Biochemist: The target is the protein component of ribonuclease P, the enzyme that matures tRNA 5′ ends, from an unclassified Bacillota bacterium. Our binder is a nanobody.

Target: MKKYETIKEHKKFDYIIHKCPYKKSNSFIIYNKESDFNYPRFGIAVSKKLGNAVTRNRAKRVVRELIHNNKKLFKNNKDYIIIIKKGLLDLSYKELTDELIKTLR

Starting nanobody: EVQLVESGGGLVQPGGSLRLSCAASGRTFEIEKMGWFRQAPGKGRELVASIFILIDRTYYPDSVEGRFTISRDNAKRMVYLQMNSLRAEDTAVYYCAAEVILDGSGKEAYWGQGTQVTVSS

The two are predicted to dock like this:
Amino acid sequence: MKKYETIKEHKKFDYIIHKCPYKKSNSFIIYNKESDFNYPRFGIAVSKKLGNAVTRNRAKRVVRELIHNNKKLFKNNKDYIIIIKKGLLDLSYKELTDELIKTLR
Amino acid sequence: EVQLVESGGGLVQPGGSLRLSCAASGRTFEIEKMGWFRQAPGKGRELVASIFILIDRTYYPDSVEGRFTISRDNAKRMVYLQMNSLRAEDTAVYYCAAEVILDGSGKEAYWGQGTQVTVSS
């Protein structure tokens, strides 16, 4: 995931997760909003319940890889925020990929 | 299945402060968001503060940003609204709200009974 694909604006991040539509699964809550960029952008946050800082940082790294390997599932002109839930810890990478595809449909 | 009870409303002069409290009870473990809404006579309810509990992030509309602060005490199952620099236009009934985010795209909202805040000279 490239640096310019990251949502850096805290106010935009907070607006999206409080005001915009989402879909939820056991591992993810995925918000989206239209944007003026001709590529998708991503924000990633981790539930405080998921674990300590080491575990949460590992979860973020897994999800960044998941996004990178599945970029085609994400539309241009969209900002996406992915909230990682504790359920992610119970799934293999393949199972997470299948869940991501289902959640985005 | 979630009950919310607000307190702390009252009459205050312009420029003054109030702190509202919201006690949550019942099945509170599934609540992902809590917030405060207000409703002035003849108007709809508007969001004035929200907290996304799972990630501890807050949101305020421009009308109250810098003046209002939402906070919580997880152990006491309390949510607070600190209101500073109050103006006459902040006069409203203030409601505590909680959201449970359902699988898929659904949600359920729970509301308190409201507490009156009146800002008057």

Where is the site?

Structural biologist: It spans the target's helix around Ile17 and His18, strands carrying Tyr22, Lys24, Tyr31 and Ile83, and the stretch around Lys48. Numbering is sequential, without an antibody scheme. All structures and outcomes here are computed, not measured. Each variant is compared with the template, the best design so far.

Biochemist: Take L102K/D103E. Both CDR3 residues only graze target Lys24.

Structural biologist: This comes out ahead in the prediction and becomes the template. Lys102 brushes target Tyr22 and Lys24, Glu103 packs against Ser25, and binder Phe52 gains contacts with His18 and Ile83. Glutamate's longer reach may help, but neither mutation is tested alone.

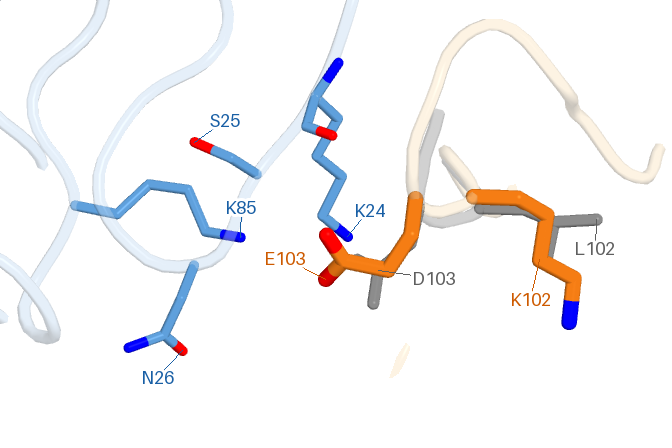
L102K/D103E near target Lys24, Ser25 and Asn26, with old side chains gray, new ones orange and target residues blue. The close-ups each come from a single predicted structure, whose polar contacts are dashed; some don't hold up in repeat predictions, and the text doesn't count them.

Biochemist: And S105G? That CDR3 serine lightly touches target Tyr22 and Lys23.

Structural biologist: It comes out far behind, with no reliable pose predicted. Such faint contacts don't explain the drop.

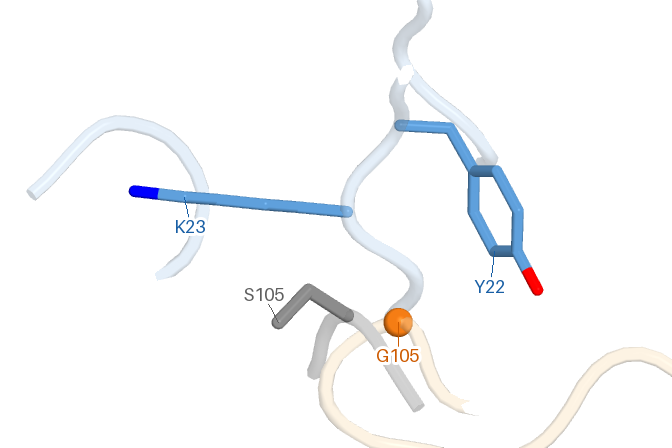
S105G beside target Tyr22 and Lys23.

Biochemist: What about E32L, in CDR1? Glu32 forms a salt bridge with target Lys24.

Structural biologist: The prediction puts it behind. Leucine rests against target Tyr22, while binder Lys33 loses its hydrogen bond to Tyr31. Hydrophobic contact apparently cannot replace the charge pair.

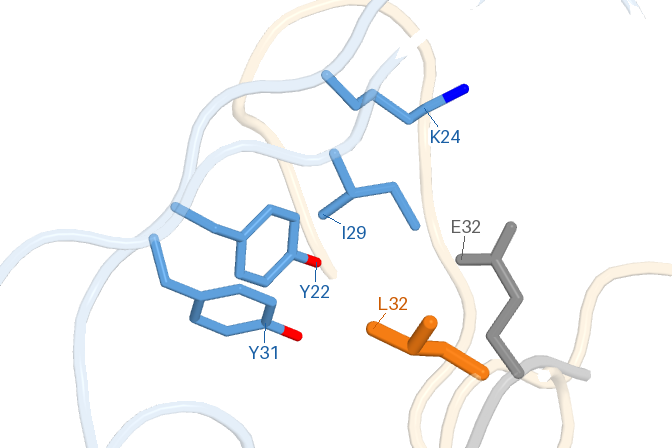
E32L with target Tyr22, Lys24 and Tyr31.

Biochemist: In I101Q/G106I, Ile101 packs on target Tyr22 and Lys24, and Gly106 makes a backbone hydrogen bond to Tyr22.

Structural biologist: That pair comes out behind. Gln101 adds a hydrogen bond to target Tyr31 but stops packing on Lys24, and Ile106 loses the bond to Tyr22. Either mutation could be responsible.

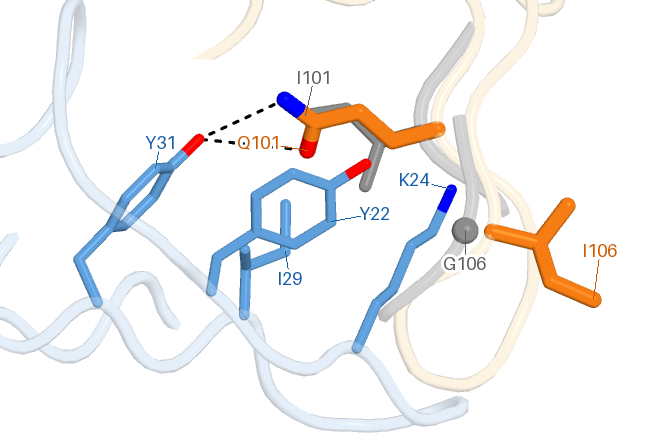
I101Q/G106I with target Tyr22, Lys24 and Tyr31.

Biochemist: How about Y59F/S105N? Tyr59, in CDR2, lies against target Tyr15, His18 and Lys19, while Ser105 skims Tyr22 and Lys23.

Structural biologist: It falls behind in the prediction. Without a trustworthy pose, the missing Tyr59 hydroxyl cannot be singled out.

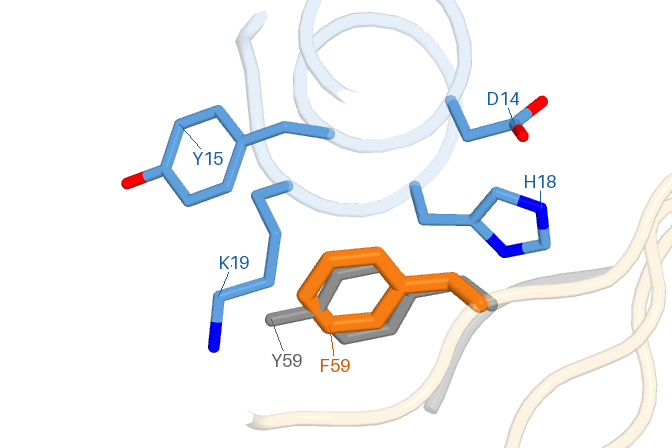
Y59F with target Tyr15, His18 and Lys19.

Biochemist: F52H changes a CDR2 ring that packs on target Ile17, Tyr31 and Ile83.

Structural biologist: Histidine comes out ahead and is carried forward. It still touches both isoleucines and now hydrogen-bonds to Tyr31, as binder Lys33 gives up that bond. Binder Asp56 also pairs with target Lys48. A polar ring probably suits this boundary between hydrocarbon and hydroxyl.

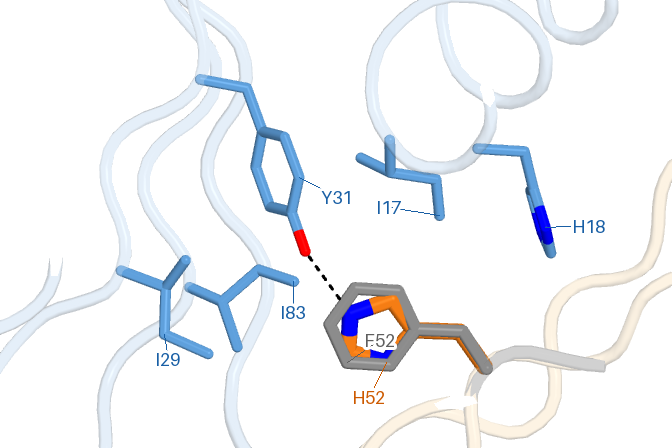
F52H among target Ile17, Tyr31 and Ile83.

Biochemist: And I101L? The isoleucine sits against target Tyr22 and Lys24, with a backbone bond to Lys24.

Structural biologist: The prediction places it ahead, making it the template. Leucine keeps the backbone bond and Tyr22 contact but packs on target Ile29 instead of Lys24. Branching farther from the backbone may fit this hydrophobic patch better.

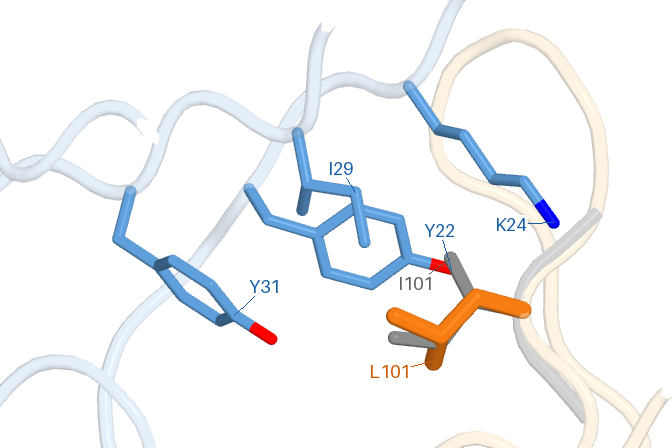
I101L with target Tyr22, Lys24 and Ile29.

Biochemist: Consider I55L/S105G. Ile55, in CDR2, nestles among target Phe13, Ile17, Ala45 and Ile83, and Ser105 now makes a backbone bond to Tyr22.

Structural biologist: Together they come out behind. Leu55 loses Ile17, Gly105 loses its bond, and binder Gly104 no longer bonds to target Lys24. Both loops give something up, so the cause is unresolved.

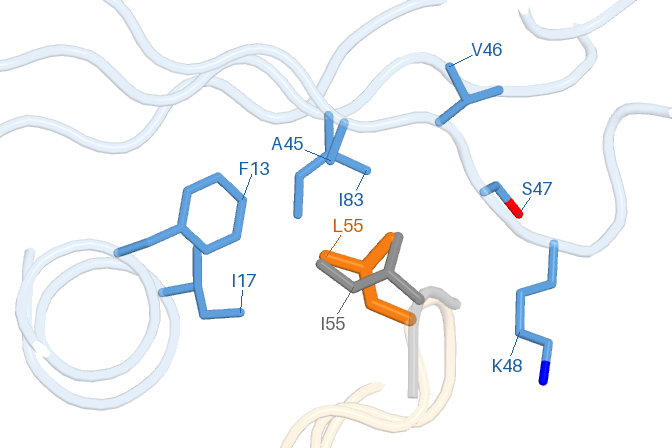
I55L among target Phe13, Ile17, Ala45 and Ile83.

Biochemist: G104N/G106S replaces glycines whose backbones bond to target Lys24 and Tyr22, respectively.

Structural biologist: It comes out about level, so the template stays. Asn104 makes no lasting contact, Ser106 keeps its bond, and binder Lys102 gains one to Tyr22, perhaps compensating.

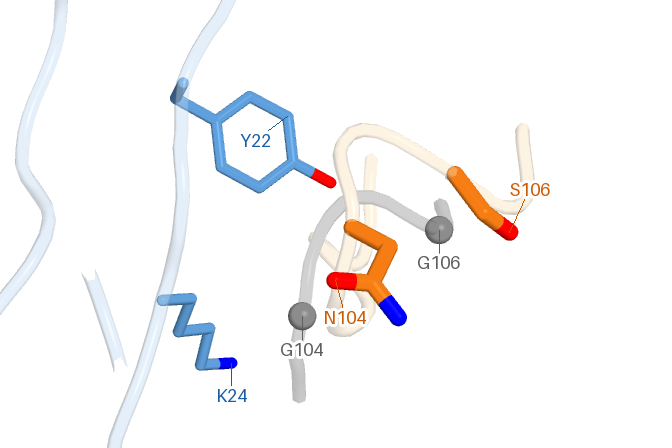
G104N/G106S beside target Tyr22 and Lys24.

Biochemist: What of K33L/V100K/S105G? Lys33, in CDR1, bonds to target Ile17's backbone, Ser105 bonds to Tyr22, and Val100 has no steady partner.

Structural biologist: The trio comes out ahead in the prediction, and all three are kept. Leu33 packs on target His18, binder Ser50 hydrogen-bonds to that histidine, and binder Lys102 bonds to Tyr22. Lys100 has no partner, Gly105 only grazes Tyr22, and binder Gly104 loses its bond. Better packing around His18 is a plausible but unisolated cause. The effect of Gly105 evidently depends on context.

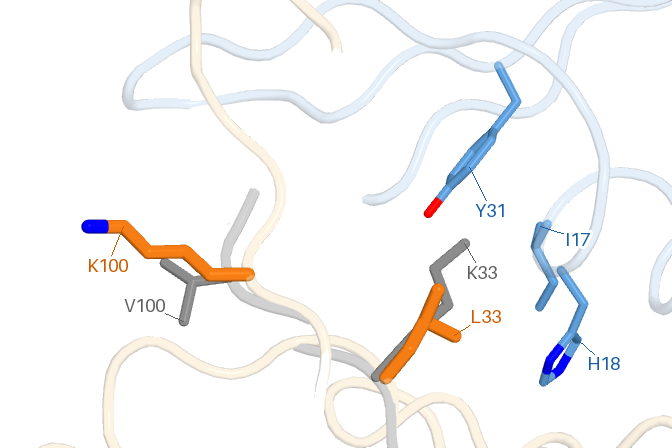
K33L/V100K with target Ile17, His18 and Tyr31.

Biochemist: Then S50R/L101I/G106R? Ser50 bonds to target His18, Leu101 packs on Tyr22 and Ile29, and Gly106 bonds to Tyr22.

Structural biologist: This lands far behind in the prediction. Arg50 bonds to His18's backbone and Ile101 keeps its packing, but binder Arg106 and Lys102 both lack their bonds to Tyr22. Added bulk and positive charge may sit poorly against this lysine-rich surface.

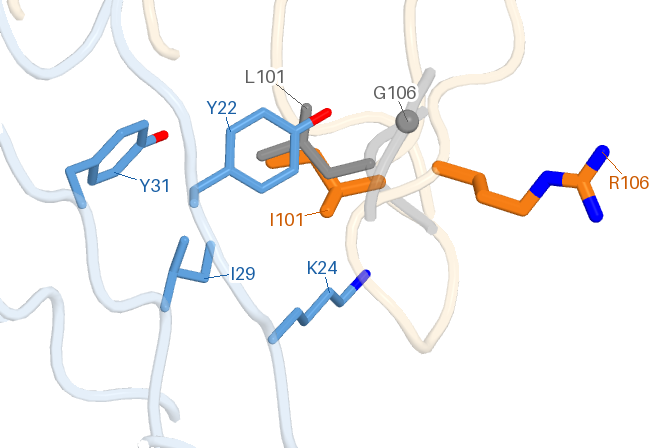
L101I/G106R with target Tyr22, Lys24 and Ile29.

Biochemist: And G104R? That glycine now has no stable target contact.

Structural biologist: The prediction is essentially unchanged, and glycine stays. The arginine bonds to the backbone of target Arg105 but approaches the like-charged target Lys23, so the effects may cancel.

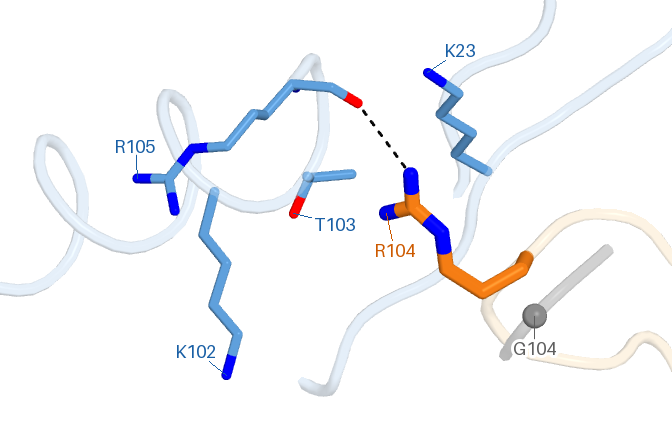
G104R near target Lys23 and Arg105.

Biochemist: In F29Y/D56G/Y59I, Phe29 makes a backbone bond to target Lys49, Asp56 pairs with Lys48, and Tyr59 covers Tyr15, His18 and Lys19.

Structural biologist: It comes out behind. Tyr29 disengages, Gly56 cannot form the salt bridge, and Ile59 touches target Asp14 and His18 but misses Tyr15 and Lys19. Any of these losses could matter.

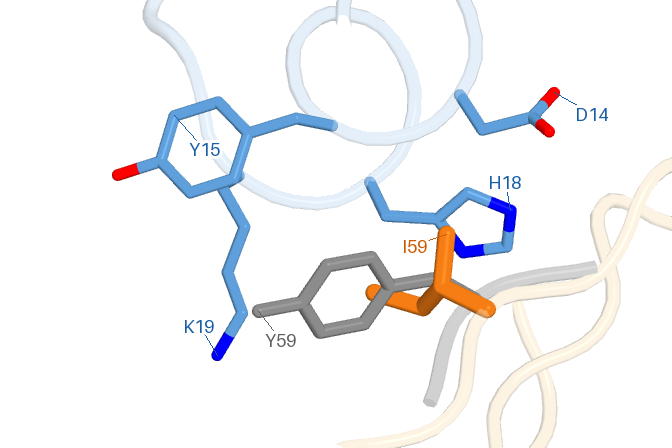
Y59I with target Asp14, Tyr15, His18 and Lys19.

Biochemist: I55L/A109D changes the isoleucine in the target's Phe13 and Ile17 pocket, plus an alanine without steady contacts.

Structural biologist: The prediction leaves it behind the template. Leu55 retains only target Ala45 and Ile83, and Asp109 finds no partner. Poorer pocket filling seems likely.

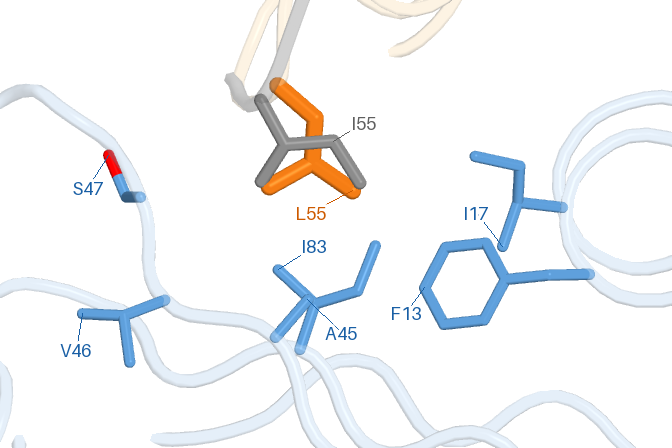
I55L with target Phe13, Ile17, Ala45 and Ile83.

Biochemist: What about H52F/I53L/I55L? His52 bonds to target Tyr31, Ile55 occupies the pocket, and Ile53 has no regular contact.

Structural biologist: That combination comes out behind. Phe52 gains a backbone bond to target His18 but cannot hydrogen-bond to Tyr31, Leu55 loses Ile17 and Ile83, and Leu53 remains unengaged. This fits the earlier preference for histidine.

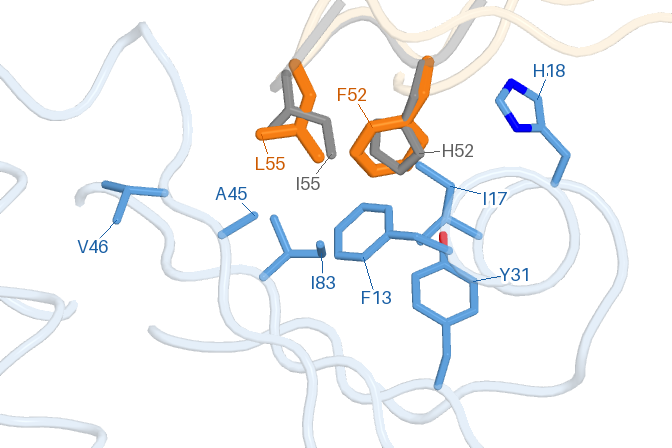
H52F/I55L with target Ile17, Tyr31 and Ile83.

Biochemist: And E32L/H52M/I55L, replacing the partners of target Lys24, Tyr31 and the pocket?

Structural biologist: It ends up behind in the prediction. Leu32 trades the salt bridge for packing on target Tyr22, Met52 keeps only Ile17, and Leu55 loses Ile17. The missing polar bonds probably contribute.

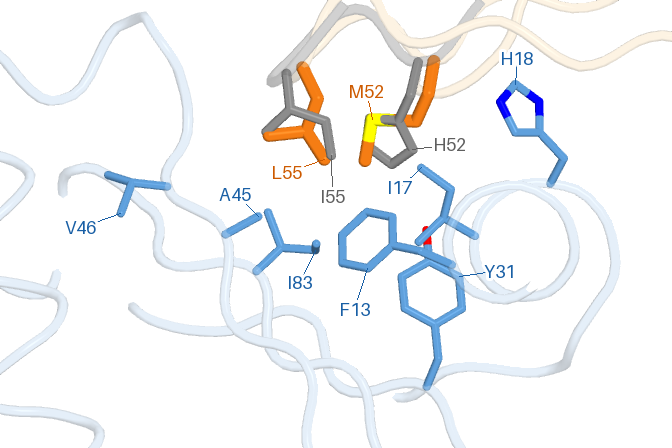
H52M/I55L with target Phe13, Ile17, Tyr31 and Ile83.

Biochemist: E30N/I55L joins a CDR1 glutamate lacking steady contacts with the pocket isoleucine.

Structural biologist: This comes out behind too. Asn30 stays unengaged, and Leu55 again misses target Ile17. That recurring loss suggests isoleucine's shape matters, although I55L never appears alone.

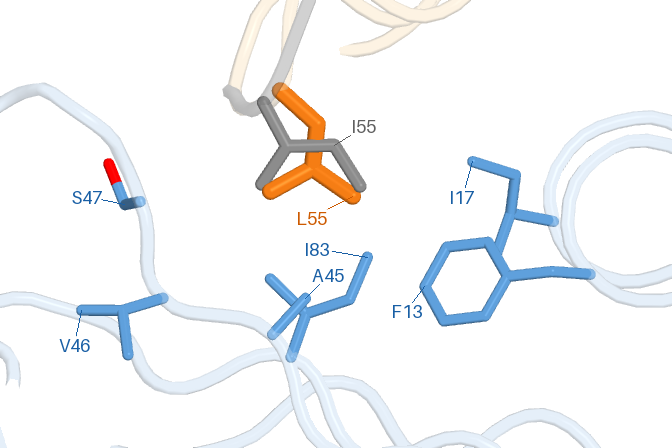
I55L beside target Phe13, Ile17, Ala45 and Ile83.

Biochemist: What about E103W/G105L? Glu103 now skims target Lys24, Ser25 and Asn26, and Gly105 skims Tyr22.

Structural biologist: The prediction puts it far behind. Trp103 grazes target His18, Leu105 packs on Pro21, and binder Lys102 loses its bond to Tyr22. The bulky pair seems to displace CDR3.

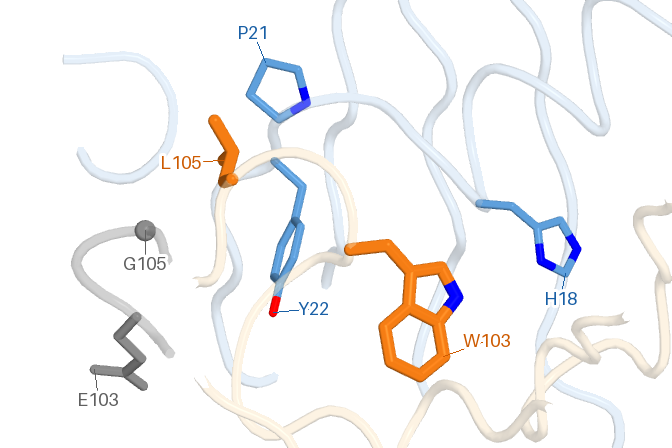
E103W/G105L near target His18, Pro21 and Tyr22, with the old binder laid onto the new pose.

Biochemist: Which design is best overall?

Structural biologist: The one carrying K33L/F52H/V100K/I101L/L102K/D103E/S105G. It comes out far ahead of the start in the prediction, with a confidently modelled interface.

Final nanobody: EVQLVESGGGLVQPGGSLRLSCAASGRTFEIELMGWFRQAPGKGRELVASIHILIDRTYYPDSVEGRFTISRDNAKRMVYLQMNSLRAEDTAVYYCAAEKLKEGGGKEAYWGQGTQVTVSS

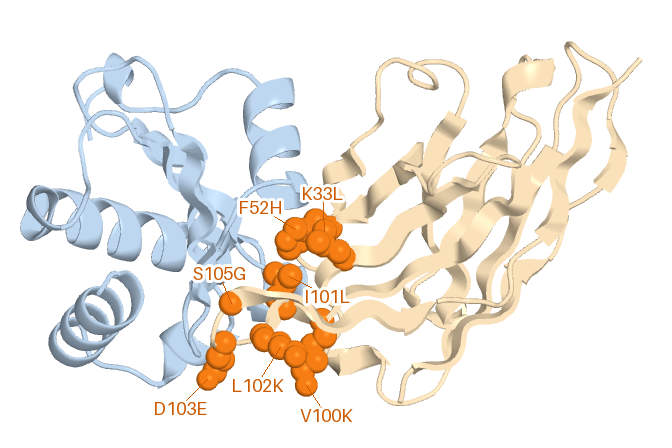
The final complex, with the target pale blue, the binder pale orange and mutated side chains as orange spheres.

Biochemist: So what does this target want?

Structural biologist: The predictions favor shaped hydrophobic contacts bordered by polar partners. Binder Ile55 fills the pocket formed by target Phe13, Ile17, Ala45 and Ile83. His52 supplies a ring that also bonds to Tyr31, and Leu101 covers Tyr22 and Ile29. Binder Leu33, Ser50 and Tyr59 surround target His18. Acidic binder residues Glu32, Asp56 and Glu65 meet target Lys24, Lys48 and Lys11, while binder Arg57 pairs with Asp14, though Glu65 and Arg57 are never varied.

In CDR3, the predictions favor preserving the backbone bonds to target Tyr22 and Lys24, while position 104 is tolerant. They argue against removing the Glu32 salt bridge and, from combined mutations only, against leucine at 55, arginine at 50 and 106, or bulky side chains at 103 and 105.